Designing a minibinder against a DUF4242 domain-containing protein

A tryptophan on one of the target's strands was the landmark of this site, with valines and other nonpolar side chains nearby. The target was a DUF4242 domain-containing protein from a Hydrogenedentes bacterium, possibly one domain of it. The structures and binding effects below may be plausible, but all were computed, not measured.

Target sequence: MEYRVTWTIDLDADSPEDAARRALEIHRNPESWATHFEVRNPQDRVQEVDLGYPVKTARAETVHVLVPMEDGIVRGVQTFRTAEAAAKAEKKWLRATNIRDEKEREQKSDWGTGIAVWECDLKG

Starting binder, 63 residues: SNPADILSTTIRFKFGKRNFILDIEVDLKKDTYIAIIRDLDDPDGVKVFQGKAGKALFLKLLQ

Computed backbone of the complex, before any changes:
């Protein structure tokens, strides 16, 4: 059966080209939360499909949150849909700050430098 | 369209000896987030982060 698939996103951008470039970057990102599609069959019926949230009764989404800190100061916040993406980002952060083992991590955390990682549920 | 296009949570955590509250909202349609971090030990210590979900930078956001 032949289907027509449409993916739509609303963006703030500096130009139409800039908007298109940003949309393409989001579409190609496997960590994107923009997983909603409209699927039209040959009978012109449209079904909405969400590859990230296929069950409508699920009111919570598990997310992995990563908070880098330096001297007790928050340096940023990242969110990831998978533990694998969060772990990859955590490793990059630890390497960038030259934290090589658990002993260094514990010592620097006591002084407010390091990275905090959580798994938490988002609710609508 | 899905009425639950905005998901949120609140996280209370400690890091070192400081106490924080983190409020996160994710817009599932736009693939964006906003995060508000409050330092409970500093009444002026509120920071706002926002951007594309899963693409937040680890680069220095404070100078």
């Amino acid at each position: 059966m032949e289907y027509r698939v449409t993916w739509t996103i609303d963006l703030d951008a500096d130009s139409p080209e800039d908007a298109a470039r940003r949309a393409l970057e989001i579409h190609r990102n496997p960590e994107s939360w923009a997983t909603h599609f409209e699927v039209r069959n040959p009978q012109d019926r449209v079904q909405e499909v969400d590859l990230g949230y296929p069950v409508k009764t699920a009111r919570a989404e598990t997310v992995h949150v990563l908070v880098p800190m330096e001297d007790g100061i928050v340096r940023g916040v990242q969110t990831f849909r998978t533990a694998e993406a969060a772990a990859k980002a955590e490793k990059k952060w630890l390497r960038a700050t030259n934290i090589r083992d658990e002993k260094e991590r514990e010592q620097k955390s006591d002084w407010g430098t390091g990275i905090a990682v959580w798994e938490c549920d988002l609710k609508g | 369209s899905n009425p639950a296009d905005i998901l949120s949570t609140t996280i209370r955590f400690k890091f070192g000896k400081r106490n924080f509250i983190l409020d996160i909202e994710v817009d599932l349609k736009k693939d964006t987030y906003i995060a508000i971090i409050r330092d409970l030990d500093d009444p002026d210590g509120v920071k706002v982060f926002q951007g594309k979900a899963g693409k937040a930078l680890f680069l220095k956001l404070l100078q």

Each mutant was made from the best design so far, "the reference", and compared with it. All swaps were in the binder.

1. L to K at position 7, with D to E at position 31. L7 lay against target E61, L122 and K123; D31 hydrogen-bonded to target S32 and W33. With both in place, the binder was predicted to match the reference. K7 added a salt bridge to target E61, while E31 lost target I26 and A34, so gains and losses may have cancelled.

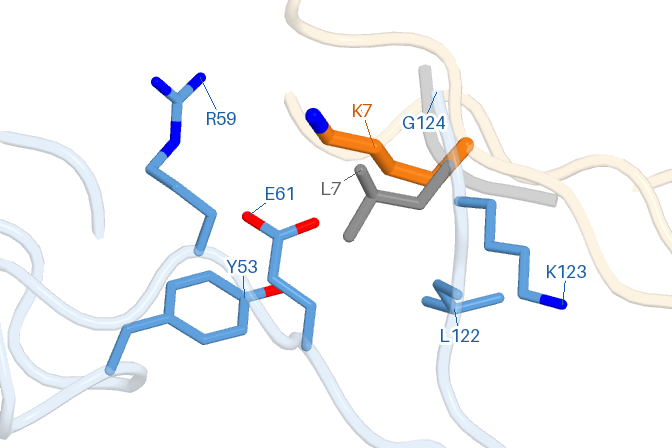
L to K at position 7, old side chain gray and new orange, with target residues including E61, L122 and K123 in blue. These views use one predicted model apiece and draw its polar contacts as dashes; the text follows the consensus of the predictions, so the two can differ.

2. L to V at position 28, F to Y at position 58 and L to K at position 62, all in loops. L28 touched target W33 and Y53, F58 touched target P68, Q78 and W93, and L62 had no regular partner. Predicted binding came out about equal to the reference. V28 and Y58 kept those neighbours and K62 stayed free, which probably explains the tie.

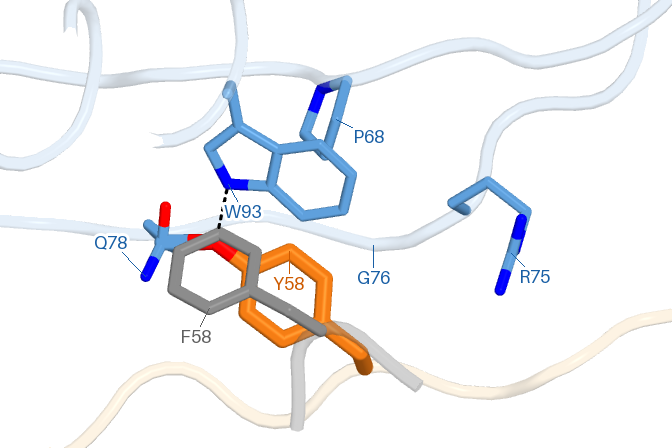
F to Y at position 58 near target P68, Q78 and W93, with the old binder laid onto the new pose.

3. I to V at position 37, again with F to Y at position 58. I37, on strand 3, covered target V74 and V77. The computed verdict was inconsequential. The shorter V37 reached only target V74, and Y58 met target Q78 and K92, apparently at little net cost.

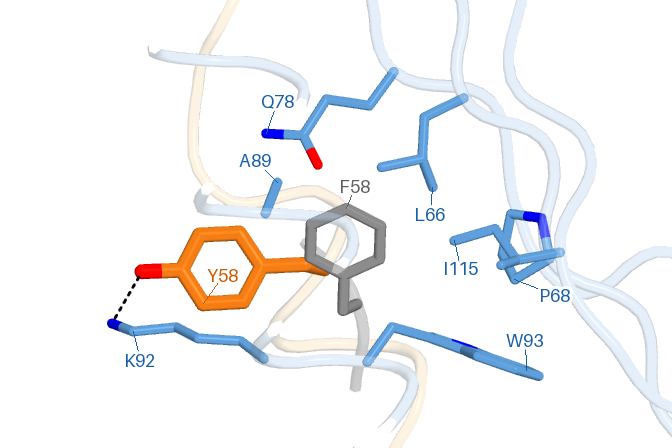
F to Y at position 58, with target Q78, K92 and W93.

4. L to F at position 7, S to M at position 8 and F to Y at position 20. Next to L7, S8 paired backbones with target K123; F20 rested on target M69 and V74. With these swaps, the binder was predicted to underperform the reference. It could not be placed reliably on the target, so contacts offered no explanation.

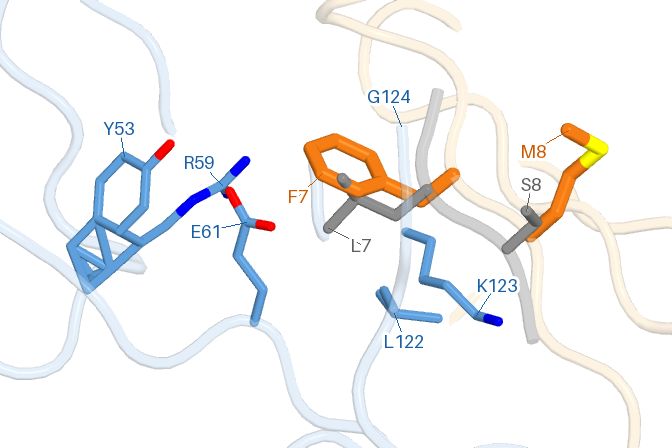
L to F at position 7 and S to M at position 8, with target E61, L122 and K123.

5. L to E at position 7, with A to L at position 56. L7 neighboured target E61, and the A56 backbone hydrogen-bonded to target Q78. Modelled binding came out weaker than for the reference. The pose was uncertain, leaving repulsion between E7 and target E61 only a guess.

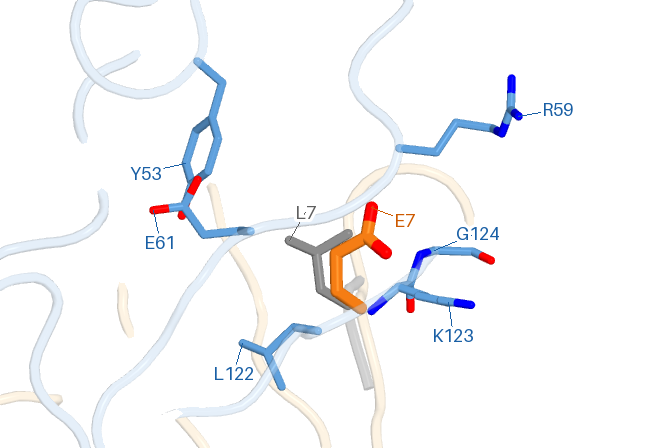
L to E at position 7, laid onto the earlier pose near target E61 and K123.

6. K to E at position 47, with F to M at position 58. K47 grazed target I73 and V74; F58 sat against target P68, Q78 and W93. The predicted effect was negligible. Neither new side chain held a lasting contact, suggesting that this reference depended little on either old one.

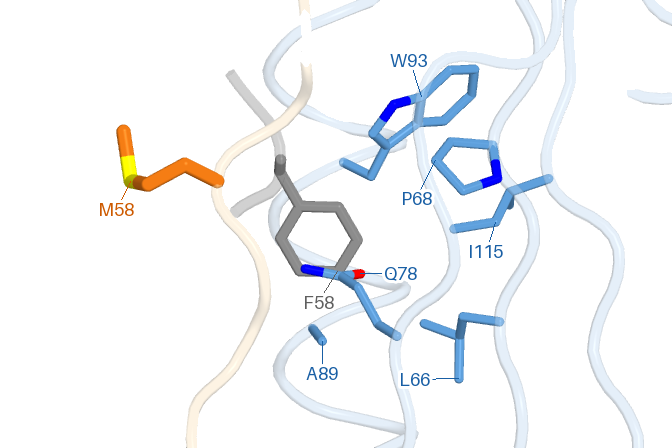
F to M at position 58, with target P68, Q78 and W93.

7. L to I at position 28, with Y to W at position 33. L28 touched target W33 and Y53, while binder Y33 leaned on target V77 and hydrogen-bonded to its backbone. With both swaps, the binder matched the reference in the predictions. I28 kept only target W33, and the new tryptophan merely brushed V77, so that hydrogen bond seemed dispensable here.

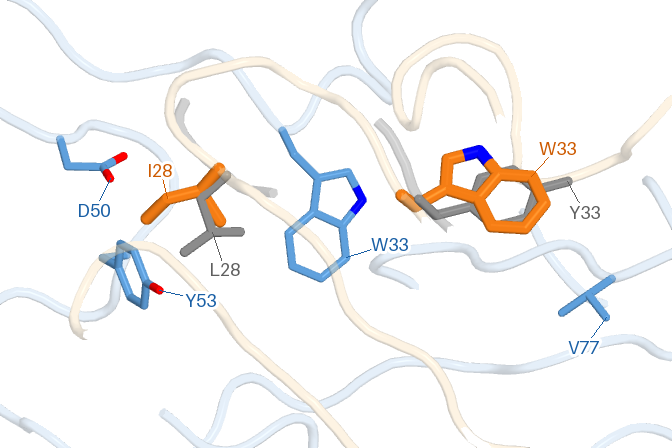
L to I at position 28 and Y to W at position 33, with target W33, Y53 and V77.

8. T to V at position 9, with F to Y at position 58. T9, on strand 1, touched target L122 and hydrogen-bonded to the target's D121 backbone. Predicted binding came out stronger than for the reference, until then the starting design, and both swaps were kept. V9 nestled against target C120, D121 and L122, while Y58 had no stable partner. Replacing a hydroxyl with a methyl plausibly suited this largely nonpolar patch, although V9 was never tested alone.

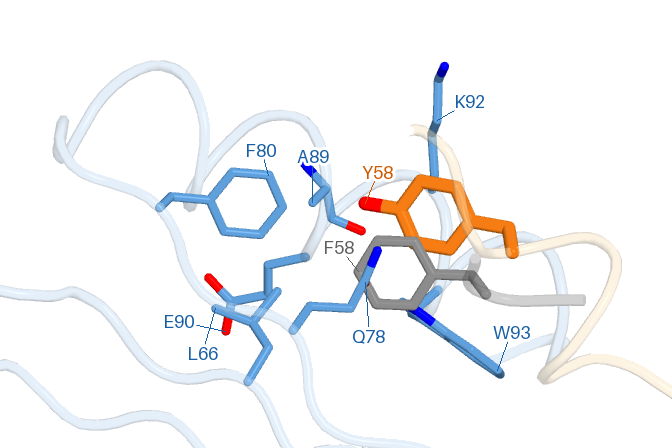
F to Y at position 58, with target Q78, F80 and W93.

9. L to V at position 7, with G to E at position 16. L7 contacted target L122 and K123; the loop residue G16 skimmed target S109 and D110. The computed verdict was severely detrimental. No dependable pose emerged. The loop may have needed glycine's flexibility, or target D110 may have repelled the glutamate, but V7 could also have contributed.

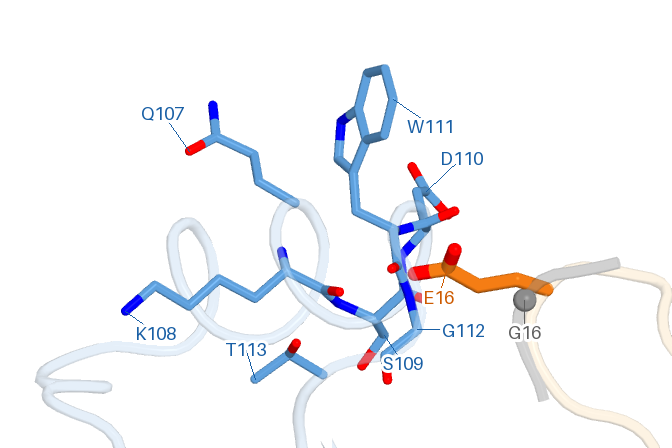
G to E at position 16, laid onto the earlier pose near target S109 and D110.

10. A to V at position 53, alone. A53 touched target W33, and its backbone hydrogen-bonded to target N29. With valine in place, the binder was predicted to outperform the reference, and replaced it. V53 settled against target T79, F80 and R81, probably burying more nonpolar surface. Binder D31 also gained a salt bridge to target R81, and binder K47 a hydrogen bond to target V74.

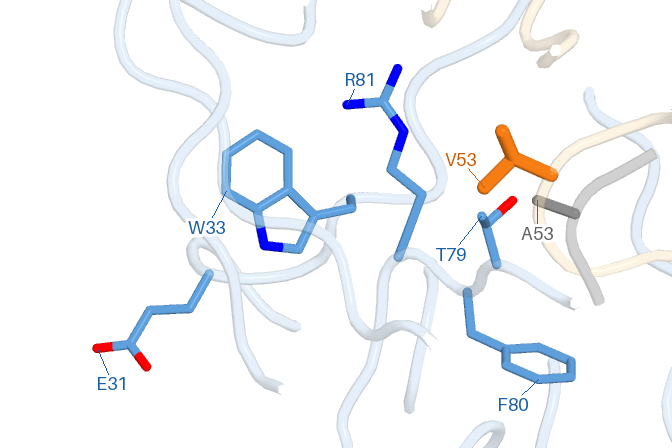
A to V at position 53, with target W33, T79, F80 and R81.

11. L to Y at position 28, where the leucine now rested on target E61. Modelled binding came out weaker than for the reference. Y28 hydrogen-bonded to the backbone of target A60, but the binder shifted and its L22 lost target V77. Since valine and isoleucine had been tolerated earlier, the ring was perhaps too bulky.

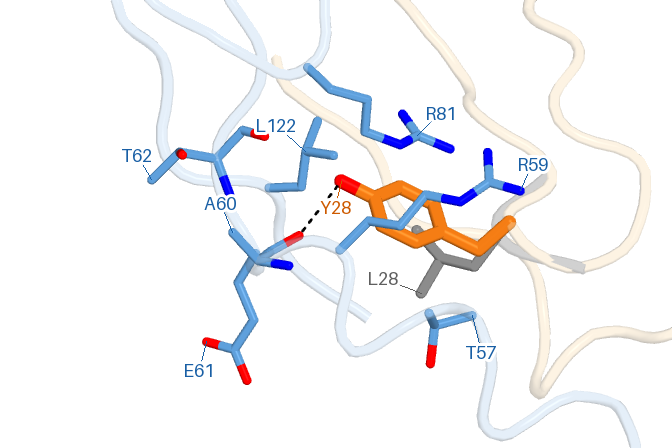
L to Y at position 28, with target A60 and E61.

12. F to V at position 13, with L to Q at position 61. F13 lay on the target's landmark tryptophan, W118; L61 lightly contacted target R75 and Q78. The predicted effect was detrimental. V13 still reached W118, but Q61 was unengaged, binder I11 lost target V65, and binder F15 lost target S109 and G112. Both swaps removed nonpolar surface, and either could have mattered.

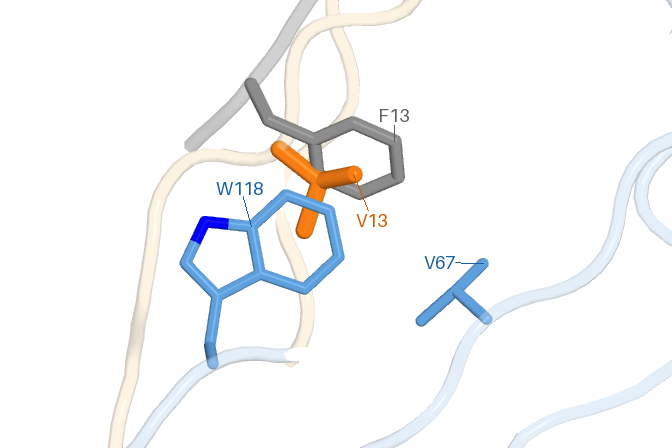
F to V at position 13, with target V67 and W118.

13. S to Q at position 8, I to Y at position 11 and F to W at position 49. S8 paired with target K123, I11 fitted among target V65, W118 and C120, and F49 covered target V74 through V77. With all three, the binder was predicted to fall far below the reference. W49 kept its partners, but the binder moved, Q8 lost the backbone bond, and Y11 retained only W118. Crowding by the tyrosine was one possible cause.

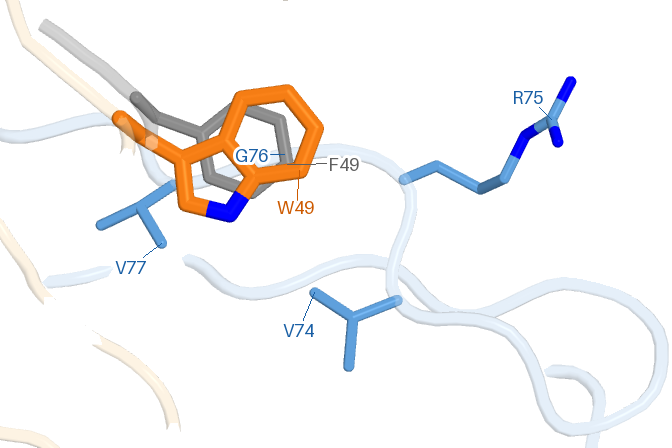
F to W at position 49, with target V74, R75, G76 and V77.

14. K to V at position 52, with Y to W at position 58. K52 had no consistent contact, and Y58 by now touched target Q78. Predicted binding came out stronger than for the reference, and both swaps went forward. V52 only grazed target N29, whereas W58 spread across target L66, P68, Q78, A89 and W93. The larger ring may have filled this hydrophobic patch, though its effect was not isolated.

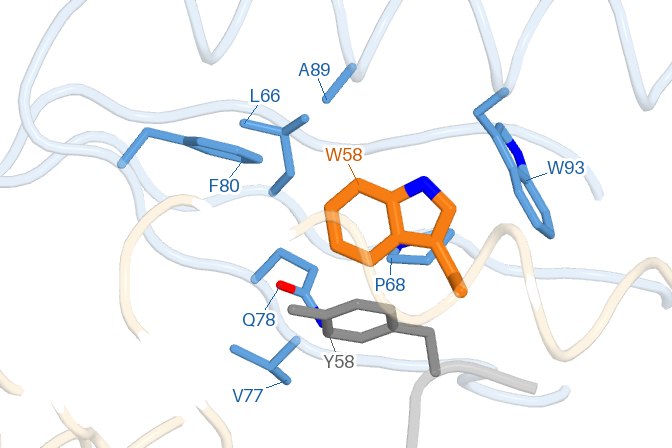
Y to W at position 58, with target L66, P68, A89 and W93.

15. D to E at position 31, A to E at position 56 and W to Y at position 58. D31 hydrogen-bonded to target S32 and W33, A56 touched target F80, and W58 occupied the patch just described. The computed verdict was beneficial, and all three were kept. E31 formed a salt bridge with target R81, and E56 with target K92. Y58 disengaged, but binder L59 moved onto target P68 and W93. Charge pairing and repacking together probably outweighed losing the tryptophan.

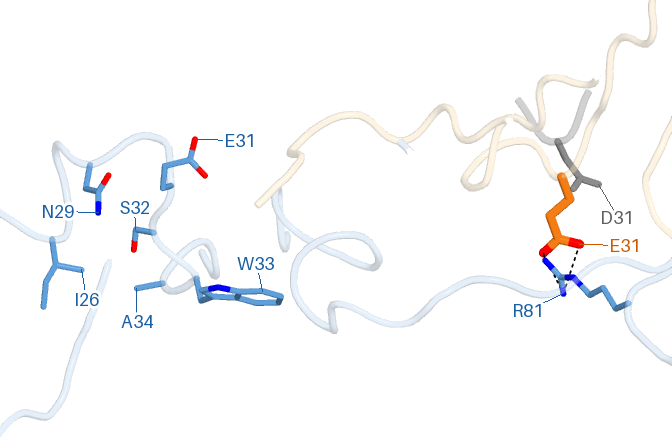
D to E at position 31, with target S32, W33 and R81.

16. F to W at position 13, with L to K at position 59. F13 contacted target W118, and L59 target P68, R75 and W93. With these in place, the binder was predicted to underperform the reference by a wide margin. W13 kept W118 and added target V67, but binder I11 lost target V65 and K59 held nothing. Lysine likely suited the nonpolar patch poorly, and W13 may also have crowded its neighbours.

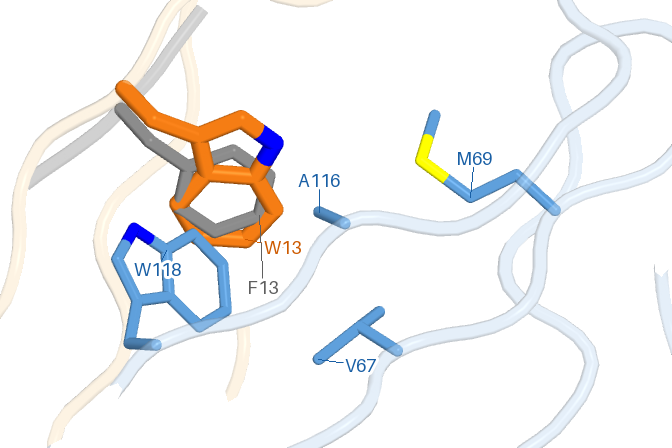
F to W at position 13, with target V67 and W118.

The best design was mutant 15, predicted to bind far better than the start. It differed from the start by carrying V9, E31, V52, V53, E56 and Y58.

Final sequence: SNPADILSVTIRFKFGKRNFILDIEVDLKKETYIAIIRDLDDPDGVKVFQGVVGKELYLKLLQ

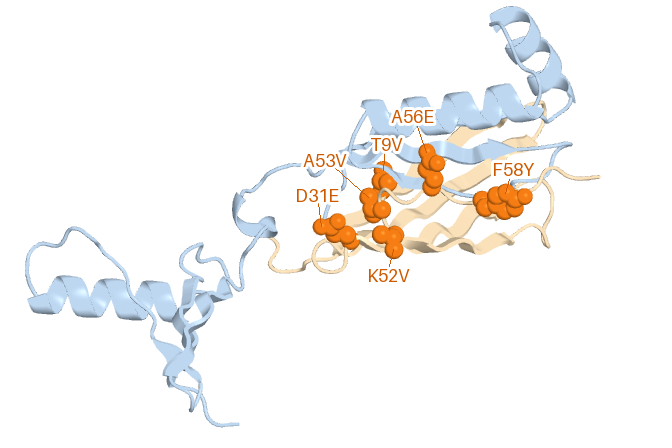
The final complex, target pale blue and binder pale orange, with side chains that differ from the start as orange spheres.

Overall, the predictions favored a closely fitted hydrophobic sheet. On the binder's first strand, that meant V9, I11 and F13 over target V65, W118, C120 and L122, with S8 pairing backbones with target K123 and F15 reaching target M69. Binder F20, L22, Y33 and F49 supplied nonpolar or aromatic cover for target V74 through V77. In the binder's tail, the predictions favored valine at 53 against target T79 and F80, the only gain traced to a single swap, and a hydrophobic residue such as L59 on target P68 and W93. Glutamates at binder positions 31 and 56 complemented target R81 and K92.

The predictions argued against tyrosine at binder position 28. Less certainly, because the swaps came in groups, they also disfavored a large ring at 11, resizing F13, an acid in place of G16 and a charge at 59.